The target is the bacterial large ribosomal subunit protein bL12.

Target sequence: MADLTKLVDELSALTVLEAAELSKLLEEKWGVSAAAPVAVAAAPAAGAAAAPAEEQTEFTVVLAKAGDKKINVIKEIRGITGLGLKEAKDLVEGAPKTVKEGVNKDEAEKIKKLLEDNGASVEVK

Starting antibody Fv, numbered sequentially along each chain: VH: EVQLVQSGAEVKKPGSSVKVSCKASGGSFRSHRMSWVRQAPGQGLEWMGVILLLIDSINYAQKFQGRVTITADESTSTAYMELSSLRSEDTAVYYCARAKGLNKPLDSWGQGTLVTVSS VL: NFMLTQPHSVSESPGKTVTISCTRSSGSIRKDPVQWYQQRPGSAPTTVIYEGNKRPSGVPDRFSGSIDSSSNSASLTISGLKTEDEADYYCQSADESLSILVFGGGTKLTVL

Modelled complex:
Amino acid sequence: MADLTKLVDELSALTVLEAAELSKLLEEKWGVSAAAPVAVAAAPAAGAAAAPAEEQTEFTVVLAKAGDKKINVIKEIRGITGLGLKEAKDLVEGAPKTVKEGVNKDEAEKIKKLLEDNGASVEVK
Amino acid sequence: EVQLVQSGAEVKKPGSSVKVSCKASGGSFRSHRMSWVRQAPGQGLEWMGVILLLIDSINYAQKFQGRVTITADESTSTAYMELSSLRSEDTAVYYCARAKGLNKPLDSWGQGTLVTVSS
Amino acid sequence: NFMLTQPHSVSESPGKTVTISCTRSSGSIRKDPVQWYQQRPGSAPTTVIYEGNKRPSGVPDRFSGSIDSSSNSASLTISGLKTEDEADYYCQSADESLSILVFGGGTKLTVL
Repeated sequence: MADLTKLVDELSALTVLEAAELSKLLEEKWGVSAAAPVAVAAAPAAGAAAAPAEEQTEFTVVLAKAGDKKINVIKEIRGITGLGLKEAKDLVEGAPKTVKEGVNKDEAEKIKKLLEDNGASVEVK
Repeated sequence: EVQLVQSGAEVKKPGSSVKVSCKASGGSFRSHRMSWVRQAPGQGLEWMGVILLLIDSINYAQKFQGRVTITADESTSTAYMELSSLRSEDTAVYYCARAKGLNKPLDSWGQGTLVTVSS
Repeated sequence: NFMLTQPHSVSESPGKTVTISCTRSSGSIRKDPVQWYQQRPGSAPTTVIYEGNKRPSGVPDRFSGSIDSSSNSASLTISGLKTEDEADYYCQSADESLSILVFGGGTKLTVL
């Protein structure tokens, strides 16, 4: 039996988008078909060694400034990240702070819009 | 999955400090929560605090506020817990434990570090 | 800020069923998911139930978890008791407002 522990660790580091791409590659290798791809939110996947690609696929969302509606920004941060109330308050009050890493472009822009609609300044890197 | 390896047992005098290390291997260190949990002989589990490097967040249990300092070194994937002003009641096994979220289980545990505080 | 209260000990014969309770002192037991850990002597805890009623891979299906809103409690139920089930069992939940973890006091299970 192969050493599944290493494989589990590697799979656990994948974002949801990367897992979907792996599924597509397996479909091609096995000659089967799956449902149409959808854009999904990604888990952080720091340091993944992808082939040099000219197109960036993983983004970091940074809360640059909280703005005047801190309570609303805290609420959105809790929903986006699953952080507890104290953690989200500390993040917002301690801006600039990382909100999320390893997300695809669509999710990063969605998060940015959510926070900016509540008066925050957000940077996507 | 993630393996957590802690520093060895220590014998300390009252009034001193101890710093226990916890090296993680496998998985993403920066985005996971590393908690410290202690267990006195014959007693239950007692949560001490947590660090989450992704957002530079550290939270301590009220009982340990002011005596415990939790840090981490991302470059070595190592978390540290320092407990100061040691008393005999601090004699315990100290565990590090990892969770993937606040409401997720502690799914990886270190082997434990026995700290004995005696005069 | 809340506490989780467990019985100090429970005992039962091999083959029988035991239930270990975990009562939350304030706020709803459903507000914050409950985890259950098994700890054998000299070992670190391991997860046997998470998010109230889910089993990790490798945990026998004779371990089950439930939530009772009317008593504001969680329960760990072990059916078909085996001698290797003799251990300490802890419930744990998070206090989301303070972003901290709360353990129950632990229950020693003796299999007679």

All structures and rankings here come from prediction, not from measurement.

The first variant carries VH S31→Y, at a CDR-H1 serine with no stable target contact. It ranks lower than the starting design, which remains the running best. The variant has no reliably predicted binding mode, so contacts cannot explain the drop.

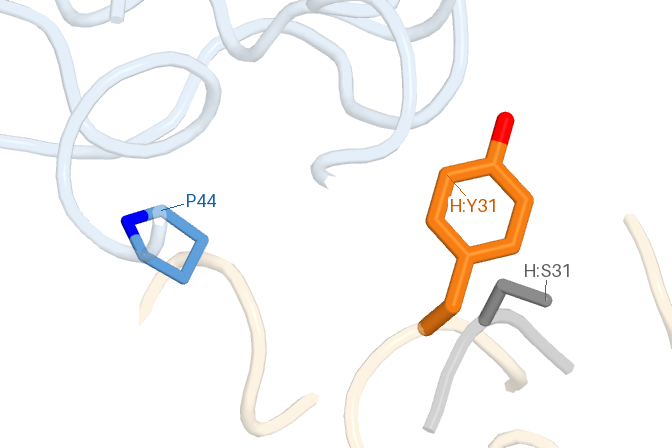
VH S31→Y with target P44, showing the old side chain in gray, the new one in orange and the target in blue. In every panel, a dashed line is a polar contact in that particular model; only those that persist from model to model count as bonds in the text.

VL D32→Y replaces a CDR-L1 aspartate that also lacks a lasting target contact. Predicted affinity falls sharply, and the placement of the Fv becomes uncertain. The effect may be indirect, with the ring disturbing neighboring loops.

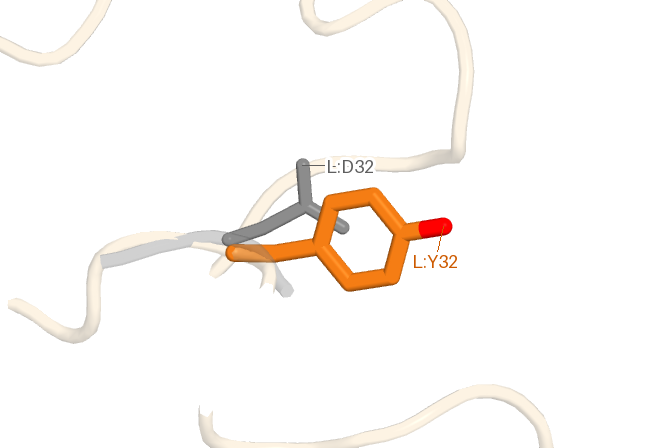
VL D32→Y laid onto the earlier design's pose, with no target residue near enough to draw.

In CDR-H2, VH S57→N alters a serine that only grazes target E87. The ranking is essentially unchanged, and the substitution is not kept. Asparagine brushes target E87 and D90, apparently too lightly to matter.

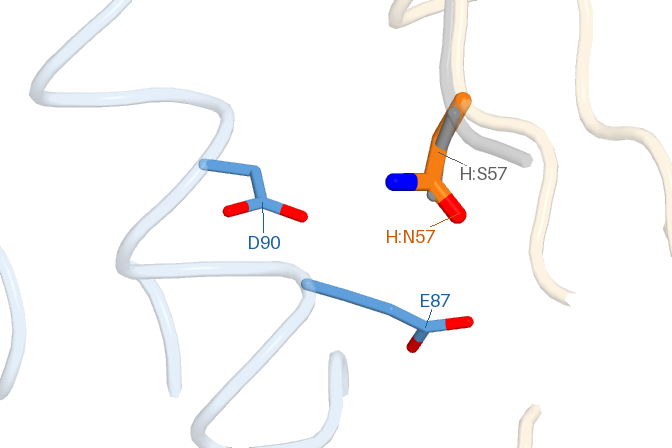
VH S57→N with target E87 and D90.

VH D56→Y / VL S97→G replaces a CDR-H2 aspartate salt-bridged to target K97 and a CDR-L3 serine whose backbone hydrogen-bonds to that of target K86. This variant ranks far lower. No dependable complex is predicted. Added bulk in VH or a more flexible loop in VL could be responsible, but the effects cannot be separated.

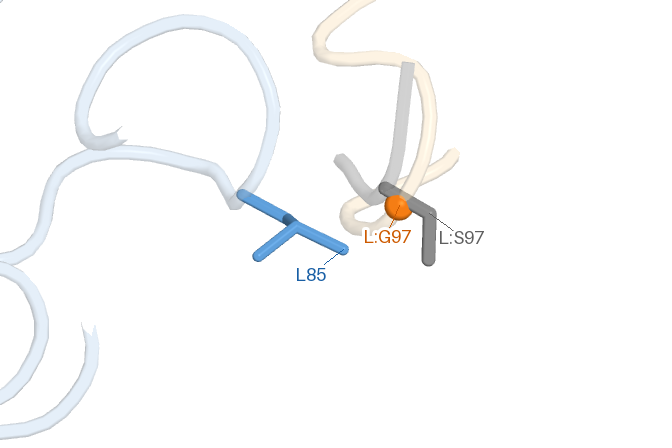
VL S97→G with target L85.

VH L102→I changes a CDR-H3 leucine in slight contact with target G82, G84 and E87. Predicted affinity falls steeply, leaving no well-defined pose. Those light contacts hardly explain the loss; isoleucine branches closer to the backbone and may favor a different loop shape.

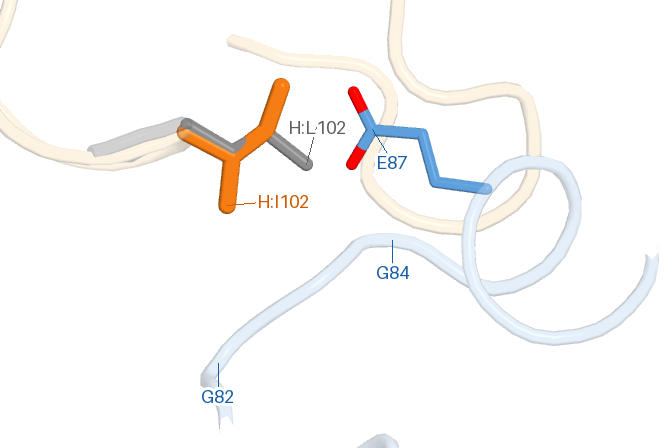
VH L102→I laid onto the earlier design's pose, with target G82, G84 and E87.

VH L54→Y puts a ring where a CDR-H2 leucine rests against target T98 and E101. The variant ranks about level with the running best and is set aside. Tyrosine retains the packing with target T98 but not E101. Nearby, VH I55 gains contact with target E87, VH S57 hydrogen-bonds to target D90 and VH N59 leans on target K86, while VL S97 loses its backbone bond to target K86. The gains and losses seem to cancel.

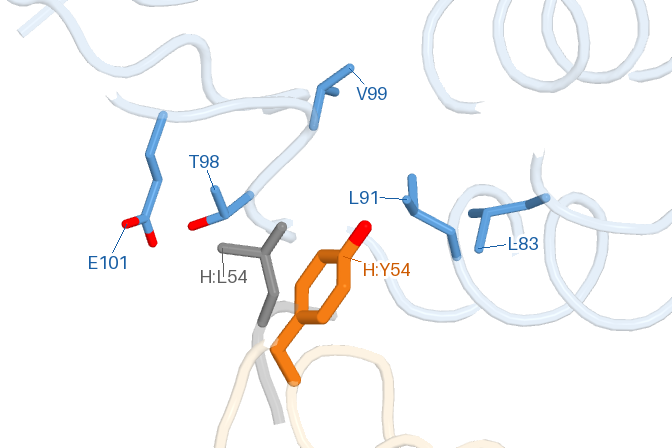
VH L54→Y with target L83, L91, T98, V99 and E101.

VH R30→V replaces the CDR-H1 arginine that forms a salt bridge with target E101. The result is a large fall in predicted affinity. The complex is no longer modelled with confidence, plausibly because a short, uncharged valine cannot supply the charge pairing that helps position the Fv.

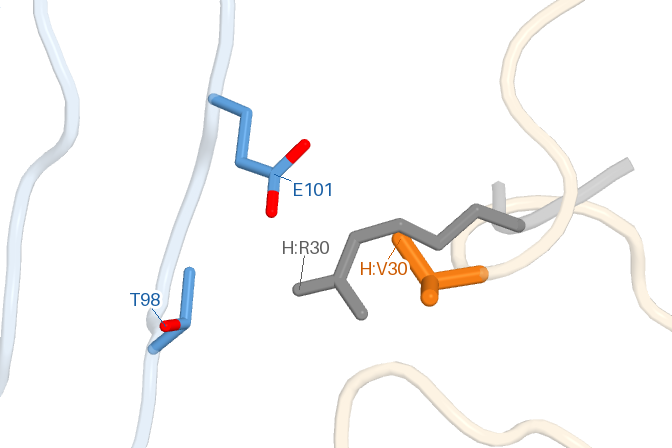
VH R30→V with target T98 and E101.

VH S57→H / N59→Q changes the CDR-H2 serine beside target E87 and an asparagine that hydrogen-bonds to target K86. The pair ranks much lower, with an uncertain binding mode. The longer glutamine may misplace its amide, or histidine may fit poorly; neither is tested alone.

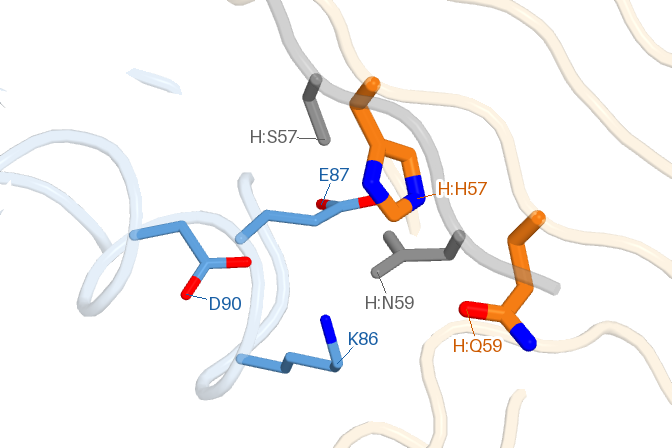
VH S57→H / N59→Q with target K86, E87 and D90.

VH I58→P falls at a CDR-H2 position without a persistent target contact. Predicted affinity holds about steady, so isoleucine stays. Proline does not engage the target either, but contacts shift elsewhere. VH L52 takes over from VH I55 against target L83, the VH I55 backbone bonds to target K97, and VL S99 bonds to the backbone of target L85. The salt bridge from VH D56 to target K97 disappears at no net cost, suggesting that it is replaceable.

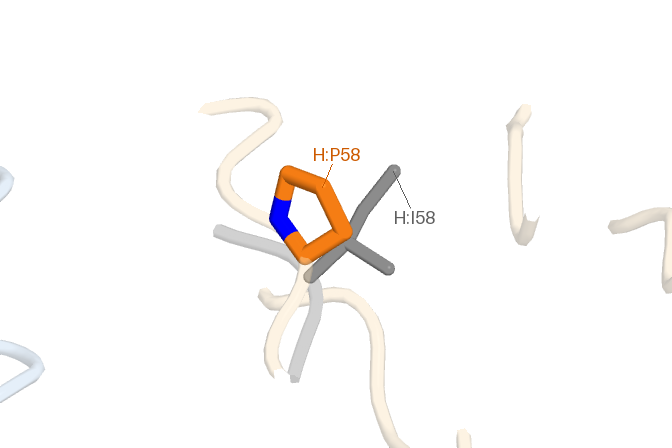
VH I58→P, with no target residue near enough to draw.

VH L102→F / VL S99→R enlarges both the leucine that skims target G82, G84 and E87 and a CDR-L3 serine that sits against target E87 and hydrogen-bonds to the backbone of target K86 and E87. The variant ranks far below the running best and cannot be placed reliably. Arginine probably cannot reproduce serine's close approach to the backbone, although phenylalanine may also contribute.

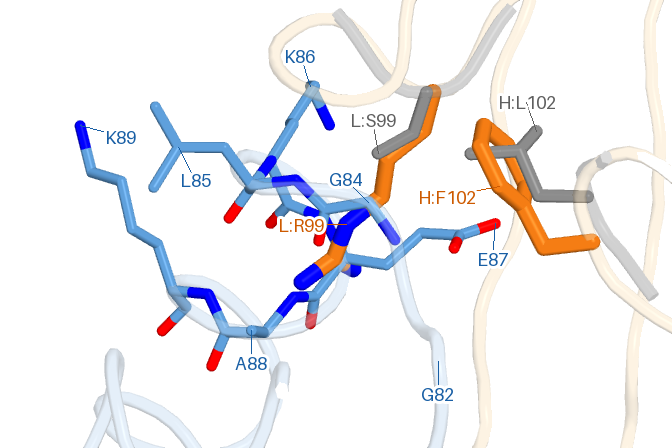
VH L102→F / VL S99→R laid onto the earlier design's pose, with target G82, G84, L85, K86, E87, A88 and K89.

VH L54→V / VL E96→D shortens a side chain in each domain. The leucine contacts target T98 and E101; the CDR-L3 glutamate forms a salt bridge with target R78, lies against target G84 and bonds to the target L85 backbone through its own backbone and side chain. Predicted affinity rises, and this variant becomes the running best. Valine still touches target E101, and aspartate keeps the bridge to target R78 and the backbone pairing with target L85, while VH D56 loses its bridge to target K97. The contacts do not explain the gain. Shorter side chains may lose less freedom on binding, but neither substitution can be credited alone.

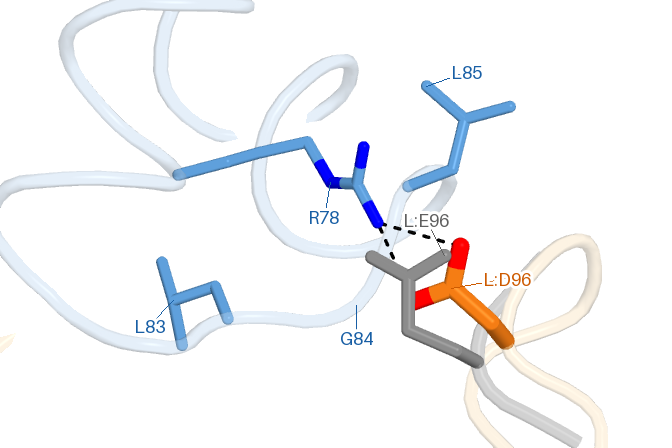
VL E96→D with target R78, L83, G84 and L85.

On this background, VL L98→S replaces a CDR-L3 leucine at the edge of target K86. The ranking hardly moves, and leucine is retained. Serine makes the same glancing contact, so this side chain probably contributes little.

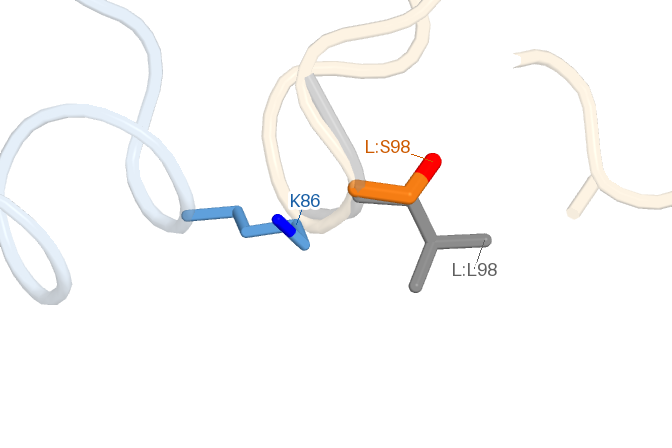
VL L98→S with target K86.

VH I55→Q introduces an amide where isoleucine packs against target L83 and L91. The variant ranks higher and is carried forward. Glutamine preserves that packing and hydrogen-bonds to the backbone of target V99, while its own backbone bonds to target K97. The likely advantage is that its methylene groups cover the leucines while its polar tip reaches the target strand.

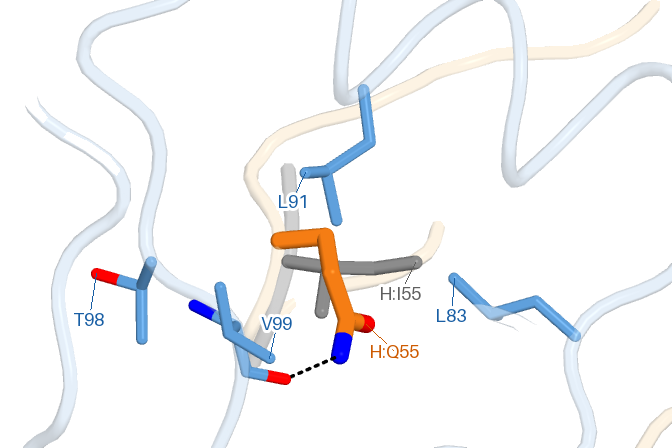
VH I55→Q with target L83, L91, T98 and V99.

VL D32→Y is now applied to the updated running best, where the aspartate still has no regular target partner. Predicted affinity again falls sharply, and the pose is again uncertain. The same result on both backgrounds suggests a supporting role for the aspartate, or too little room for tyrosine.

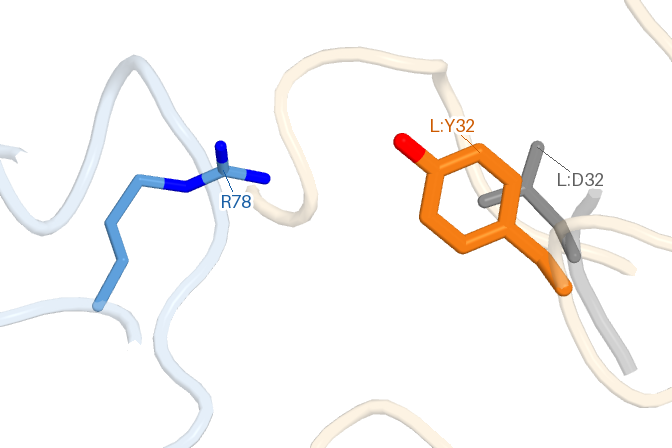
VL D32→Y laid onto the earlier design's pose, with target R78.

VH S57→Y replaces a serine that, in this background, makes no consistent target contact. Predicted affinity rises, and the substitution joins the running best. Tyrosine lies against target E87 and D90 and hydrogen-bonds to target K86 and D90, although VH Q55 loses contact with target L83. The long, rigid side chain appears to span a gap to the target helix that serine and asparagine fill poorly.

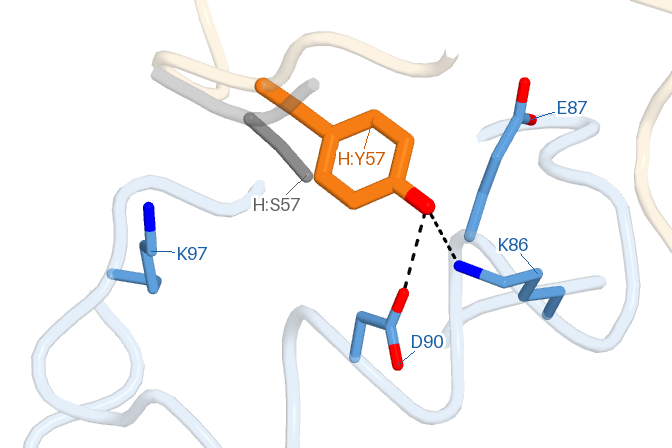
VH S57→Y with target K86, E87, D90 and K97.

VL S99→D adds a charge where serine touches target E87 and bonds to the backbone of target L85, K86 and E87. The variant ranks far lower. Aspartate keeps those bonds and extends its packing to target G84 and K86, but places its negative charge close to that of target E87. VH Q55 shifts from target L91 to L83, and VH L102 gains a backbone bond with target G82 and contact with G84. Meanwhile VH V54 loses contact with target K100, and VH D56 its backbone bond to target K97. Charge repulsion probably outweighs the added contacts.

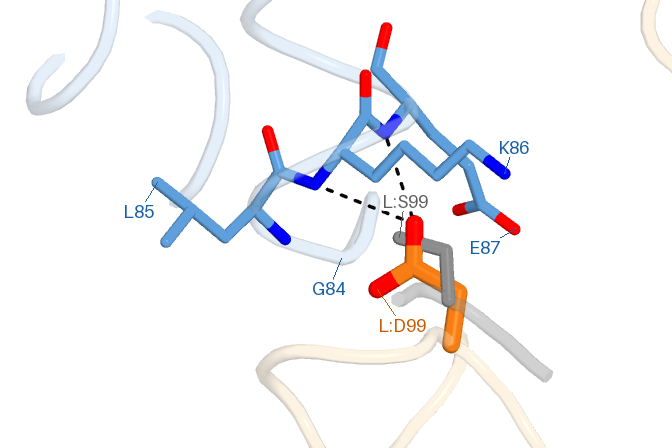
VL S99→D with target G84, L85, K86 and E87.

VH V54→L / Q55→I restores the starting residues where valine contacts target K100 and E101, and glutamine touches target L91 and bonds to the target V99 backbone. Predicted affinity falls by a large margin. Leucine meets target T98 and E101; isoleucine meets target L83 and L91 and bonds through its backbone to target K97, but lacks the bond to V99. VH D56 trades its backbone bond to target K97 for a salt bridge, and VH Y57 loses its hydrogen bonds to target K86 and D90. These CDR-H2 residues thus seem to act together, with VH positions 54 and 55 influencing how the tyrosine sits.

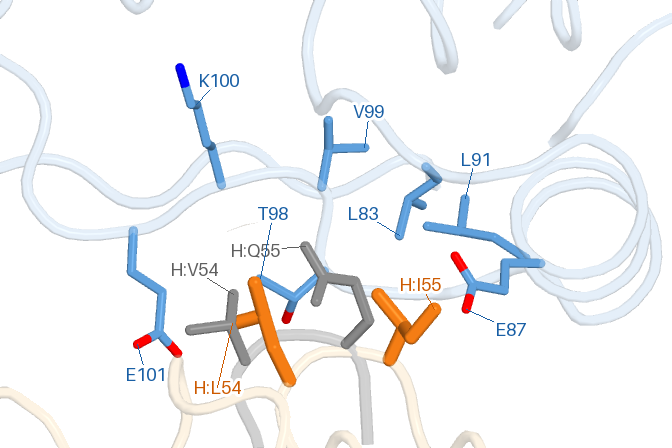
VH V54→L / Q55→I with target L83, E87, L91, T98, V99, K100 and E101.

The best design overall carries VH L54→V / I55→Q / S57→Y and VL E96→D. It ranks far higher than the starting design, and its interface is predicted with confidence.

Final sequence: VH: EVQLVQSGAEVKKPGSSVKVSCKASGGSFRSHRMSWVRQAPGQGLEWMGVILLVQDYINYAQKFQGRVTITADESTSTAYMELSSLRSEDTAVYYCARAKGLNKPLDSWGQGTLVTVSS VL: NFMLTQPHSVSESPGKTVTISCTRSSGSIRKDPVQWYQQRPGSAPTTVIYEGNKRPSGVPDRFSGSIDSSSNSASLTISGLKTEDEADYYCQSADDSLSILVFGGGTKLTVL

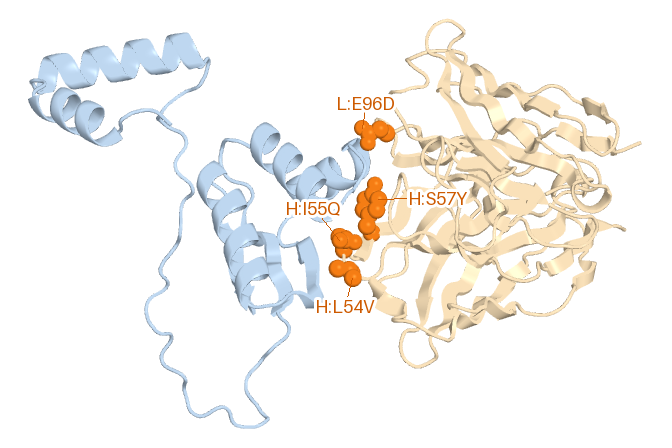
The final complex, with the target in pale blue, the binder in pale orange and side chains that differ from the start as orange spheres.

The predictions favor a binder that complements this target's charges and hydrogen-bonds to its exposed backbone. Arginines at VH 30 and 33 pair with target E101 and E87, respectively, and an acidic residue at VL 96 pairs with target R78. A small, neutral serine at VL 99 suits the backbone of target L85 to E87. In CDR-H2, the favored combination is a compact valine at VH 54 against target K100 and E101, a glutamine at VH 55 that covers target L91 and reaches the V99 backbone, and a tyrosine at VH 57 that engages target K86, E87 and D90. VH D56 bonds to target K97 through its backbone, and a salt bridge there appears dispensable.

The predictions disfavor a negative charge at VL 99 beside target E87, and valine in place of VH R30. They also disfavor tyrosine at VL 32 and isoleucine at VH 102, so a residue with little direct target contact is not necessarily free to change.